Student: What surface does the binder cover? The target is a DUF4296 domain-containing protein from Cytophagales: MRLIHPVNGRLERAMTMRTFLIIGLILFGCASKEAVPAGILTSEEMVEMYSEMYLAEEKVNRMGLPRDSAVKVFKIIERKVFEKTKVSDTVFRQSIHYYMDRPLEMEQIYTAVVDSLNLREQRTTVKSVKE

The starting design is a 66-residue minibinder: DEEEEEEFEEFVEELLEVFSELLGEDFSPREREVFKRLMRIMYRREGLEAVKKFGERMLAAAAARQ

Co-folded model of the target and the binder:
């Protein structure tokens, strides 16, 4: 009889149960927005701001400008992003500081930006394949 | 200046390598590019010290999940 060490809650089945628990917690956690302090962007607004800045930088990088010229163009495009999103420089800076103290939330913002860009690229690729 | 910008780029590359080892995953080219550009936005607005502190906090949070 070699049944001796059922290793008290050995985690092999717990890996599967843990997956169910994690999924359940995520679903419960999505129900309500967390209030952010006044003057701080929500996670969704941060995703929009980072996405707009990403596209602006990509556009300038494609121009192949010397560094001094690229800096000037970045400043102009950055101002246009603030105008488009109706977010002030001060609010964006304060929001960066806020999320820098909350790395798990910033990681969620990062993931959402990646997902948005992947979906856009996937849709563009499908359209380009069609004649 | 150029010396500081090189330090920023080296820090971000090192940060990505440490994350990859810590999490046991390879990041896709898109994931790397987005991360680098988000860190560059922080660098422009808050400076190199802020980027380093945030990178260290991200590593600490990831390590705690291990």
């Amino acid at each position: 009889m070699r049944l001796i060490h059922p290793v008290n809650g050995r985690l092999e089945r717990a890996m599967t149960m843990r997956t169910f628990l994690i999924i359940g917690l995520i679903l419960f956690g999505c129900a309500s927005k967390e209030a952010v302090p006044a003057g701080i962007l929500t996670s969704e607004e941060m995703v929009e701001m980072y996405s707009e800045m990403y596209l602006a930088e990509e556009k300038v990088n494609r121009m192949g400008l010397p560094r001094d010229s690229a800096v000037k163009v970045f400043k102009i495009i950055e101002r246009k992003v603030f105008e488009k999103t109706k977010v002030s420089d001060t609010v964006f800076r304060q929001s960066i500081h806020y999320y820098m103290d909350r790395p798990l939330e910033m990681e969620q913002i990062y993931t959402a930006v990646v997902d948005s860009l992947n979906l856009r690229e996937q849709r563009t690729t499908v359209k380009s394949v069609k004649e | 200046d150029e010396e500081e910008e090189e330090e920023f780029e080296e820090f971000v590359e090192e940060l990505l390598e440490v994350f990859s080892e810590l999490l046991g995953e390879d990041f896709s080219p898109r994931e790397r590019e987005v991360f680098k550009r988000l860190m560059r936005i922080m660098y422009r607005r808050e400076g190199l010290e802020a980027v380093k502190k945030f990178g260290e906090r991200m590593l600490a949070a990831a390590a705690a999940r291990q």

Tutor: It covers a helical face where the target's Tyr50, Tyr54, Phe92, Met100 and Tyr110 form a hydrophobic strip bordered by charged residues. Binder helix 2 lies along it, helix 3 sits beside it, and helix 1 reaches target Arg67. All structures and outcomes here are computed by a model, not measured in an assay.

Student: Our working design is the starting one. What about Asp1Ser with Phe35Met? Asp1 grazes target Arg67, and Phe35 rests on target Tyr110.

Tutor: Predicted binding is about the same, so the working design stays. Ser1 has no lasting contact and Met35 only brushes Tyr110, suggesting neither original contact is essential.

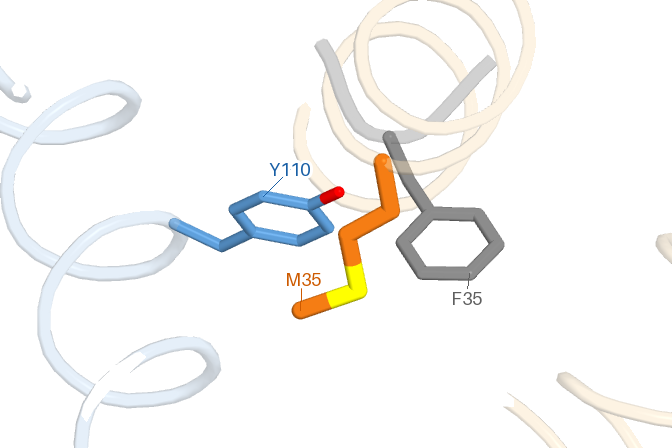
Phe35Met beside target Tyr110, with the old side chain gray, the new one orange and target residues blue. Each close-up shows one of several predicted models, with close polar atoms joined by dashes; only those that persist from model to model count as bonds in the text.

Student: And Arg30Val, Val34Phe, Phe35Leu and Arg45Asn? Arg30 pairs with target Glu121, Val34 nestles among target Tyr54, Tyr110, Val113 and Val114, Phe35 meets Tyr110, and Arg45 pairs with target Glu78 and Asp89.

Tutor: This mutant underperforms in silico, and the model cannot place it reliably. Lost salt bridges or crowding at position 34 could be responsible.

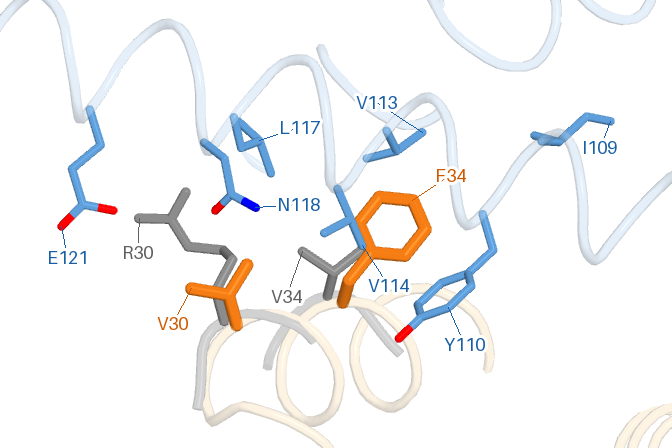
Val34Phe and Arg30Val overlaid on the working design's pose, near target Tyr110, Val114 and Glu121.

Student: What about Tyr43Phe, where the tyrosine has no stable target contact?

Tutor: It makes little difference in silico and is not kept. Phe43 also stays clear of the target, so the hydroxyl seems unimportant there.

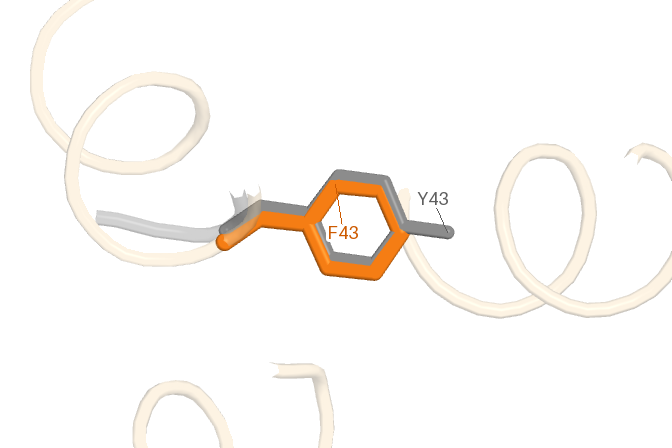
Tyr43Phe, with no target residue near enough to draw.

Student: Arg44 forms a salt bridge with target Glu57 and leans on target Phe74. What does Arg44Gln do?

Tutor: The mutant is about as likely to bind, by the model, and the working design stands. Gln44 holds neither contact, so they appear dispensable in this background.

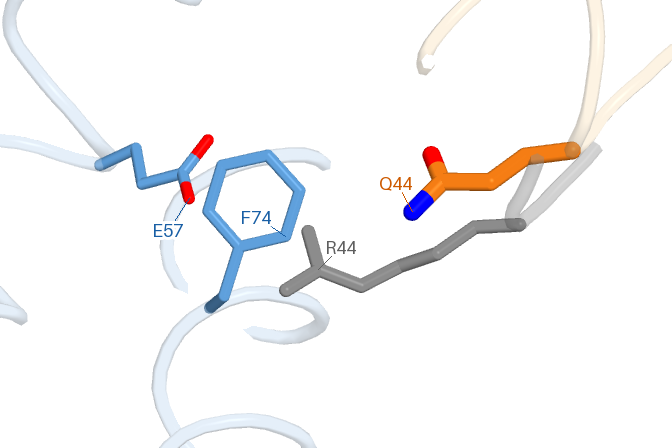
Arg44Gln beside target Glu57 and Phe74.

Student: How about Glu2Lys, Glu31His, Glu46Lys and Arg57Tyr? The old residues respectively meet target Arg67, Tyr110 and Val114, Arg93 and His97, and Met100 and Asp101.

Tutor: Together they are predicted to diminish binding, and no dependable pose emerges. Both lysines would face target arginines, so repulsion is plausible, as is a cost from losing the bridge to Asp101.

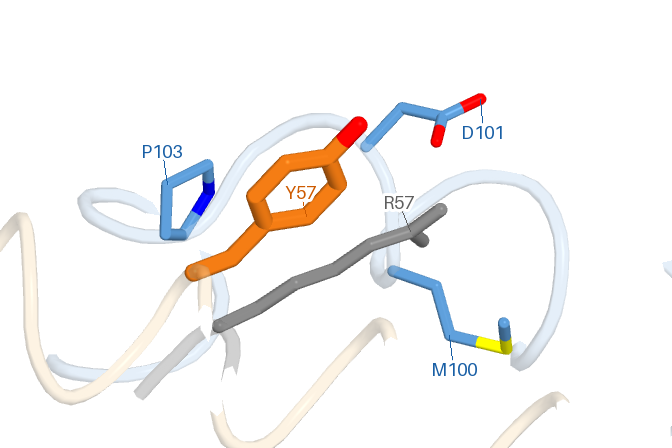
Arg57Tyr near target Met100, Asp101 and Pro103.

Student: Take Glu2Tyr, Arg30Leu, Leu38Tyr and Glu46Asp. Glu2 touches target Arg67, Arg30 target Leu117 and Glu121, Leu38 target Tyr50 and Tyr110, and Glu46 target Arg93 and His97.

Tutor: That mutant is predicted to bind far worse, with its placement uncertain. Leucine cannot pair with Glu121, and tyrosine may overfill position 38, but the causes are entangled.

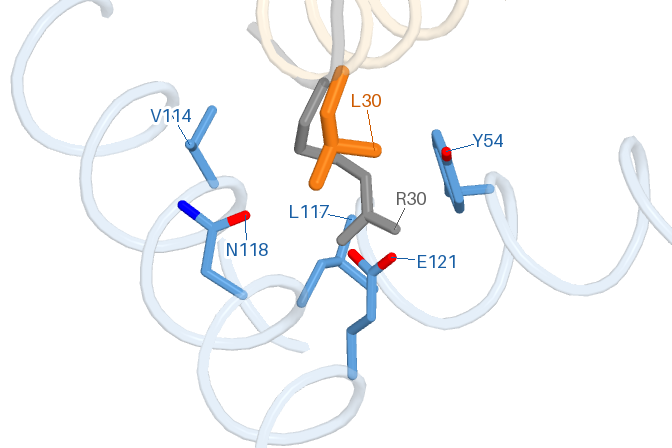
Arg30Leu overlaid on the working design's pose, near target Leu117, Asn118 and Glu121.

Student: What of Ile41Thr? The isoleucine sits against target Tyr50, Met53 and Phe92.

Tutor: It is predicted to boost binding greatly, and this mutant becomes the working design. Thr41 keeps Tyr50 and Phe92 but leaves Met53, while binder Arg37 gains a hydrogen bond to the backbone of target Tyr54. A smaller, more polar side chain may let the helix seat better.

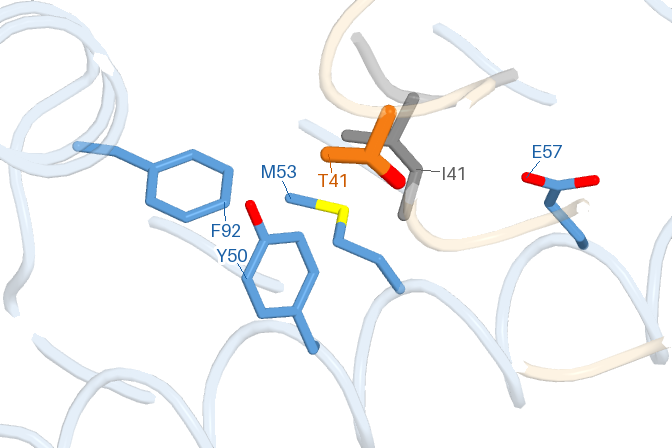
Ile41Thr among target Tyr50, Met53, Glu57 and Phe92.

Student: And Arg30Leu alone? Arg30 now hydrogen-bonds to target Tyr54 and Asn118, lies on Leu117 and pairs with Glu121.

Tutor: By the model, it is much less likely to bind, and no clear pose remains. This single mutation points to Arg30 as an anchor, probably because leucine offers neither charge nor hydrogen-bond donors.

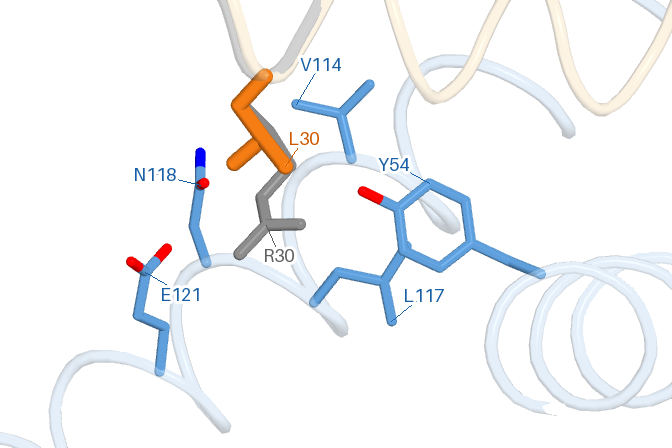
Arg30Leu overlaid on the working design's pose, near target Tyr54, Asn118 and Glu121.

Student: What about Glu33Gly with Leu38Phe? Glu33 rests on target Tyr54, and Leu38 on target Tyr50 and Tyr110.

Tutor: The pair underperforms badly in silico. Phe38 additionally reaches target Met106, Ile109 and Val113, but Gly33 hardly meets Tyr54, and binder Arg37 loses its hydrogen bond there. The ring may displace the helix, or glycine may loosen it.

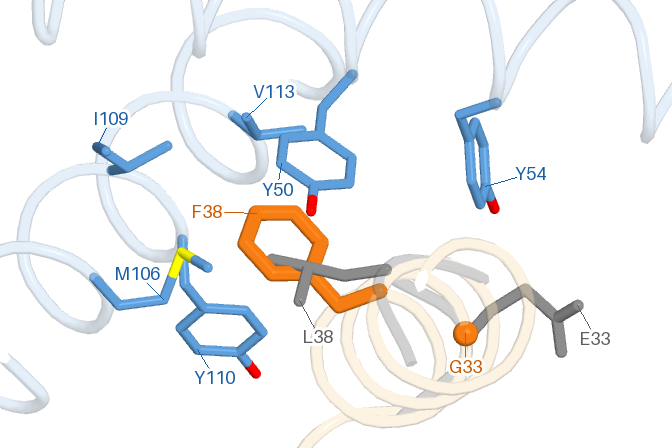
Leu38Phe and Glu33Gly near target Tyr50, Tyr54 and Tyr110.

Student: And Met58Trp with Ala61Pro? Met58 skims target Pro103, and Ala61 sits against it.

Tutor: They are predicted to bind worse. Trp58 lies on target Pro103 and Glu107, but Pro61 loses contact. Proline lacks a backbone NH and may distort helix 3.

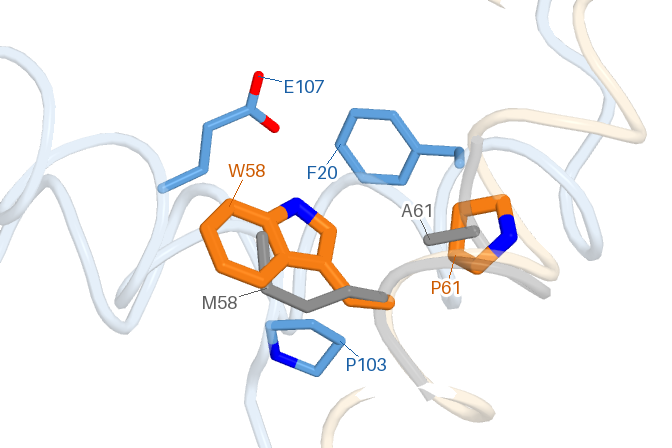
Met58Trp and Ala61Pro near target Phe20, Pro103 and Glu107.

Student: Consider Glu33Asp, Val34Leu, Arg37Glu and Met42Glu. Glu33 and Val34 share target Tyr54, Arg37 pairs with target Glu58, and Met42 covers target Ile96 and Met100.

Tutor: Predicted binding drops steeply, and the pose is unresolved. Glu37 would face target Glu57 and Glu58, while Glu42 would put charge on a hydrophobic patch. Either might contribute.

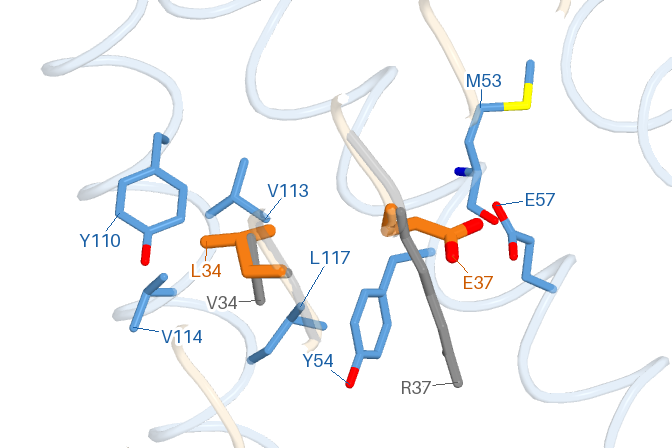
Arg37Glu and Val34Leu overlaid on the working design's pose, near target Tyr54, Glu57 and Tyr110.

Student: What about Arg44Lys? Arg44 still contacts target Glu57 and Phe74.

Tutor: This mutant is far less likely to bind, by the model. Lys44 keeps neither contact, and binder Arg40 loses its bridge to Glu57. Yet glutamine shed the same Arg44 contacts harmlessly in the starting design, so background may matter, and those contacts alone don't explain it.

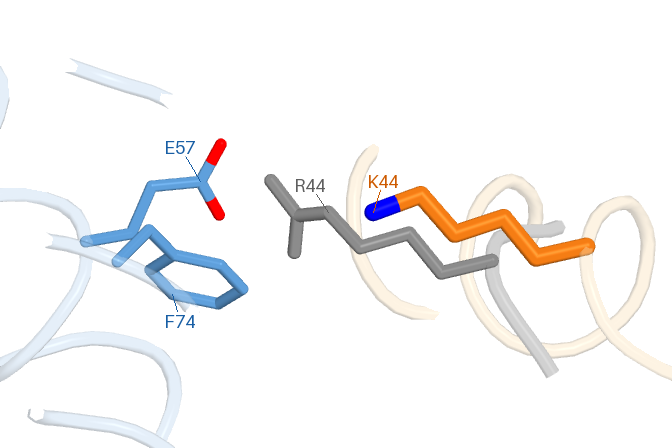
Arg44Lys beside target Glu57 and Phe74.

Student: How do Ala50Gln, Phe54Leu, Ala61Val and Ala62Ser fare? Binder Ala50 touches target Met100, Phe54 target Met100 and Met106, Ala61 target Pro103, and Ala62 nothing consistently.

Tutor: They are predicted to diminish binding sharply. Gln50 and Leu54 retain those partners, Val61 moves to target Leu104, and Ser62 hydrogen-bonds to target Glu107. The contacts offer no clear explanation.

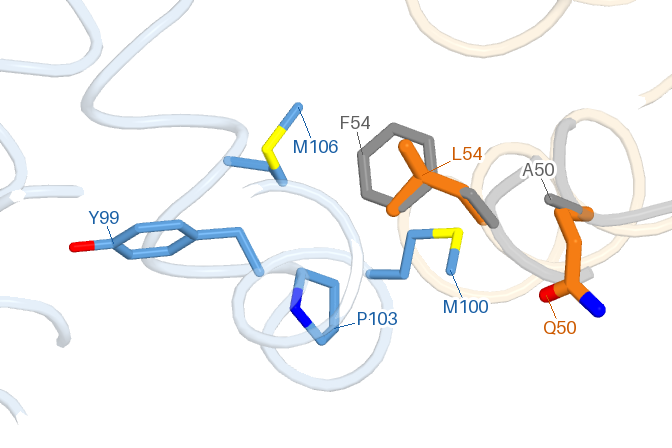
Phe54Leu and Ala50Gln near target Tyr99, Met100 and Met106.

Student: And Leu23Ile, Phe27Leu, Glu33Gln and Thr41Val? Leu23 and Phe27 graze target Met17, Glu33 meets target Tyr54, and Thr41 target Tyr50 and Phe92.

Tutor: In silico, the mutant underperforms by a wide margin. Gln33 and Val41 keep their partners, but binder Arg30 slips off target Leu117. Valine resembles threonine without the hydroxyl, hinting that polarity matters at 41, though the accompanying mutations leave that open.

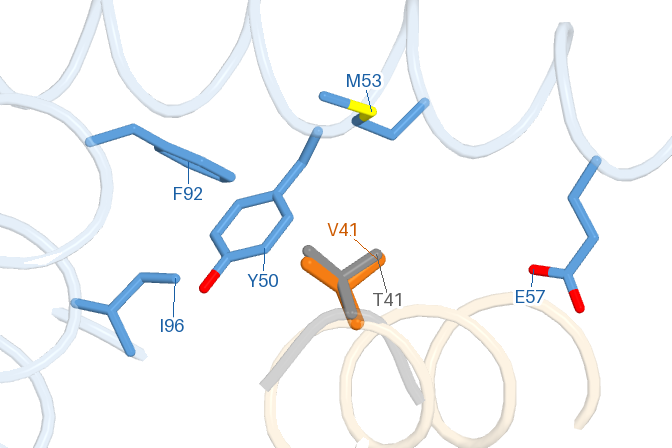
Thr41Val among target Tyr50, Met53 and Phe92.

Student: What about Phe27Trp, Val34Ile, Phe54Arg and Ala62Met? Phe27 brushes target Met17, Val34 fills its site by target Tyr54 and Tyr110, binder Phe54 covers target Met100 and Met106, and Ala62 is free.

Tutor: The mutant is predicted to bind much worse, with no trustworthy placement. Arginine probably suits those methionines poorly, and isoleucine may crowd position 34.

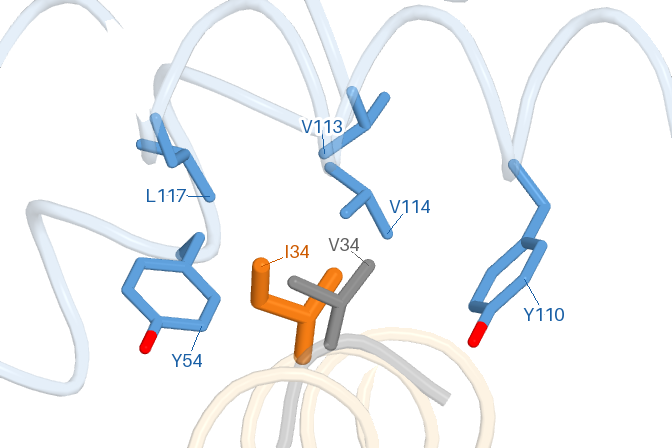
Val34Ile overlaid on the working design's pose, near target Tyr54, Tyr110 and Val114.

Student: And Arg37Ser with Glu46His? Arg37 contacts target Tyr54, Glu57 and Glu58, while Glu46 lies against target Arg93 and hydrogen-bonds to target His97.

Tutor: This mutant strongly outperforms the working design in silico and replaces it. Ser37 stays on Tyr54 and hydrogen-bonds to Glu57. His46 bonds to the Arg93 backbone and spreads over target Ile96, His97 and Met100. Both plausibly combine close fit with polar bonding, but neither is tested alone.

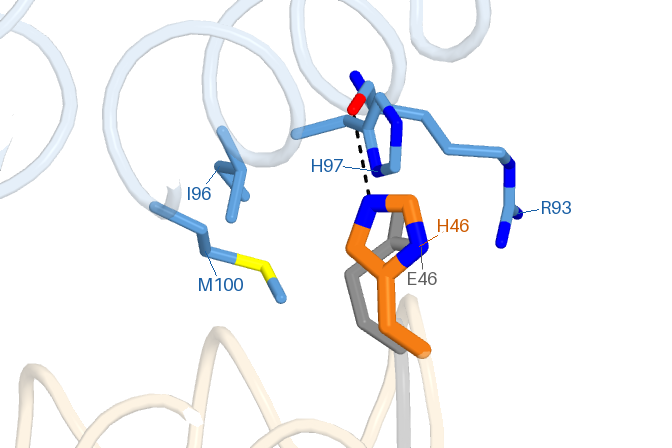
Glu46His among target Arg93, Ile96, His97 and Met100.

Student: What of Glu5Tyr, Leu23Glu, Ser37Met and Met42Tyr? Glu5 pairs with target Arg67, Leu23 has no regular partner, Ser37 meets target Tyr54 and Glu57, and Met42 target Ile96 and Met100.

Tutor: The model makes binding far less likely. The pose moves, Tyr5 loses the salt bridge, and Met37 touches Glu57 without a hydrogen bond. Tyr42 keeps its partners, but binder His46 loses Ile96 and Met100, perhaps crowded out by the ring.

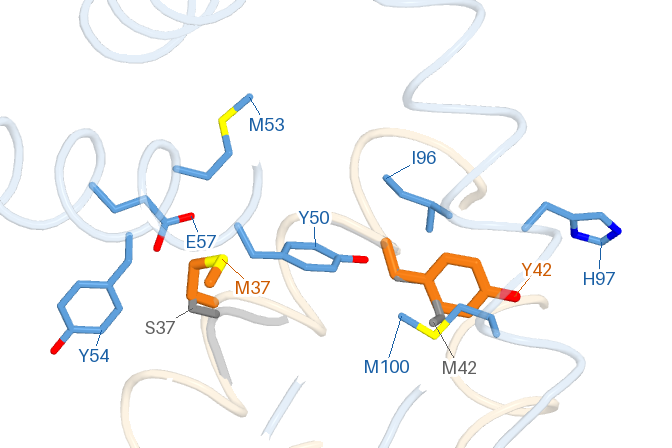
Ser37Met and Met42Tyr near target Tyr54, Glu57, Ile96 and Met100.

Student: And Leu38Ile, where the leucine sits on target Tyr50 and Tyr110?

Tutor: Predicted binding is essentially unchanged, so the working design stays. Ile38 meets the same rings, suggesting either aliphatic shape fits.

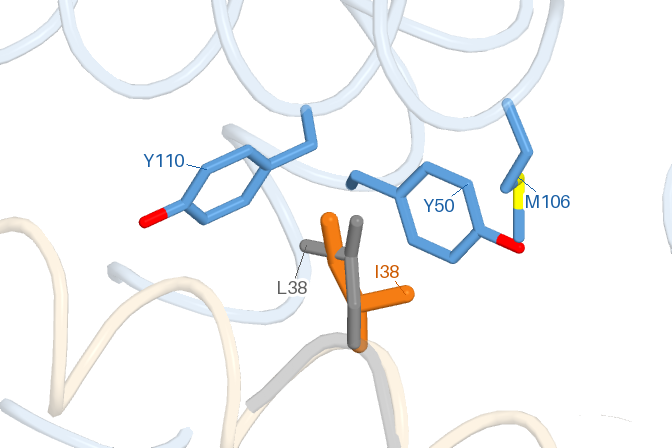
Leu38Ile near target Tyr50, Met106 and Tyr110.

Student: How about Glu2Leu, Leu38Ile, Arg45Phe and Arg57Lys? Glu2 pairs with target Arg67, and Leu38 meets those tyrosines. Arg45 bridges target Glu78 and Asp89 but lies near target Arg93, and Arg57 engages target Met100 and Asp101.

Tutor: This mutant is predicted to bind better and becomes the working design. Leu2 rests on Arg67, Ile38 adds target Met106, and Lys57 keeps the Asp101 bridge. Phe45 lies against target Phe92, Arg93 and Ile96, while binder Arg44 picks up Glu78. Replacing a repulsive charge with hydrophobic contact may help, though no mutant isolates it.

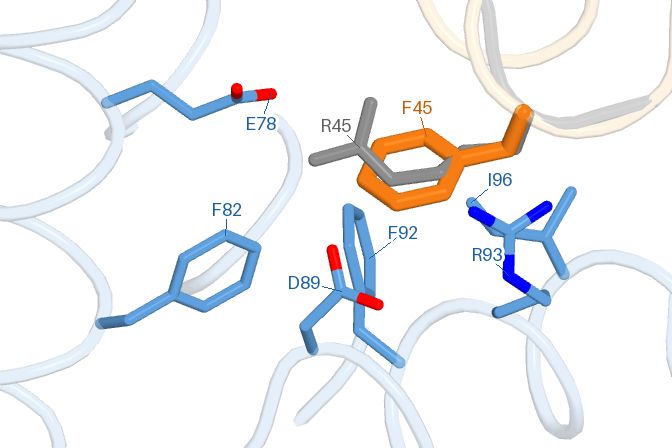
Arg45Phe near target Glu78, Asp89, Phe92, Arg93 and Ile96.

Student: Which design comes out best overall?

Tutor: That one, which is predicted to bind far better than the start, with a confidently modelled interface. It carries Glu2Leu, Arg37Ser, Leu38Ile, Ile41Thr, Arg45Phe, Glu46His and Arg57Lys: DLEEEEEFEEFVEELLEVFSELLGEDFSPREREVFKSIMRTMYRFHGLEAVKKFGEKMLAAAAARQ

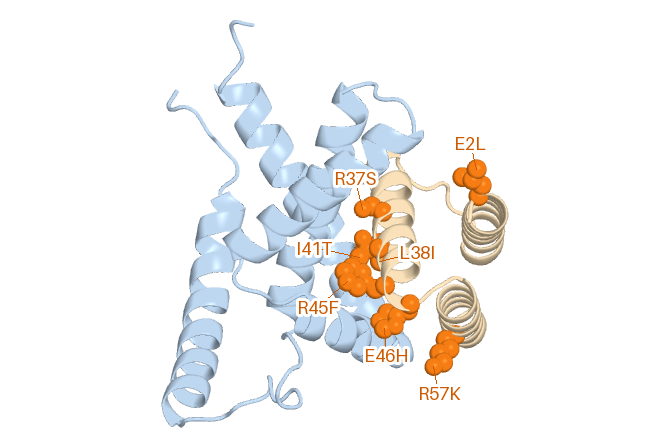
The final complex, with the target pale blue, the binder pale orange and side chains that differ from the start as orange spheres.

Student: So what does this target want from a binder?

Tutor: The predictions favor an interface carried by helix 2. The clearest evidence supports binder Arg30 facing target Asn118 and Glu121, and small, polar Thr41 against target Tyr50 and Phe92. Leucine or isoleucine serves at 38, and arginine is preferred over lysine at 44.

Evidence from combined mutations favors small, polar Ser37 by target Glu57, and Phe45 and His46 around target Arg93 and Ile96. It also supports keeping compact Val34 and hydrophobic Met42 and Phe54 on the binder, with a positive charge at 57 for target Asp101.

The predictions argue against removing Arg30 and, more tentatively, against enlarging 34, putting rings at 38, adding proline to helix 3, placing charges on the hydrophobic strip or facing like charges. Extra contacts alone do not ensure better predicted binding.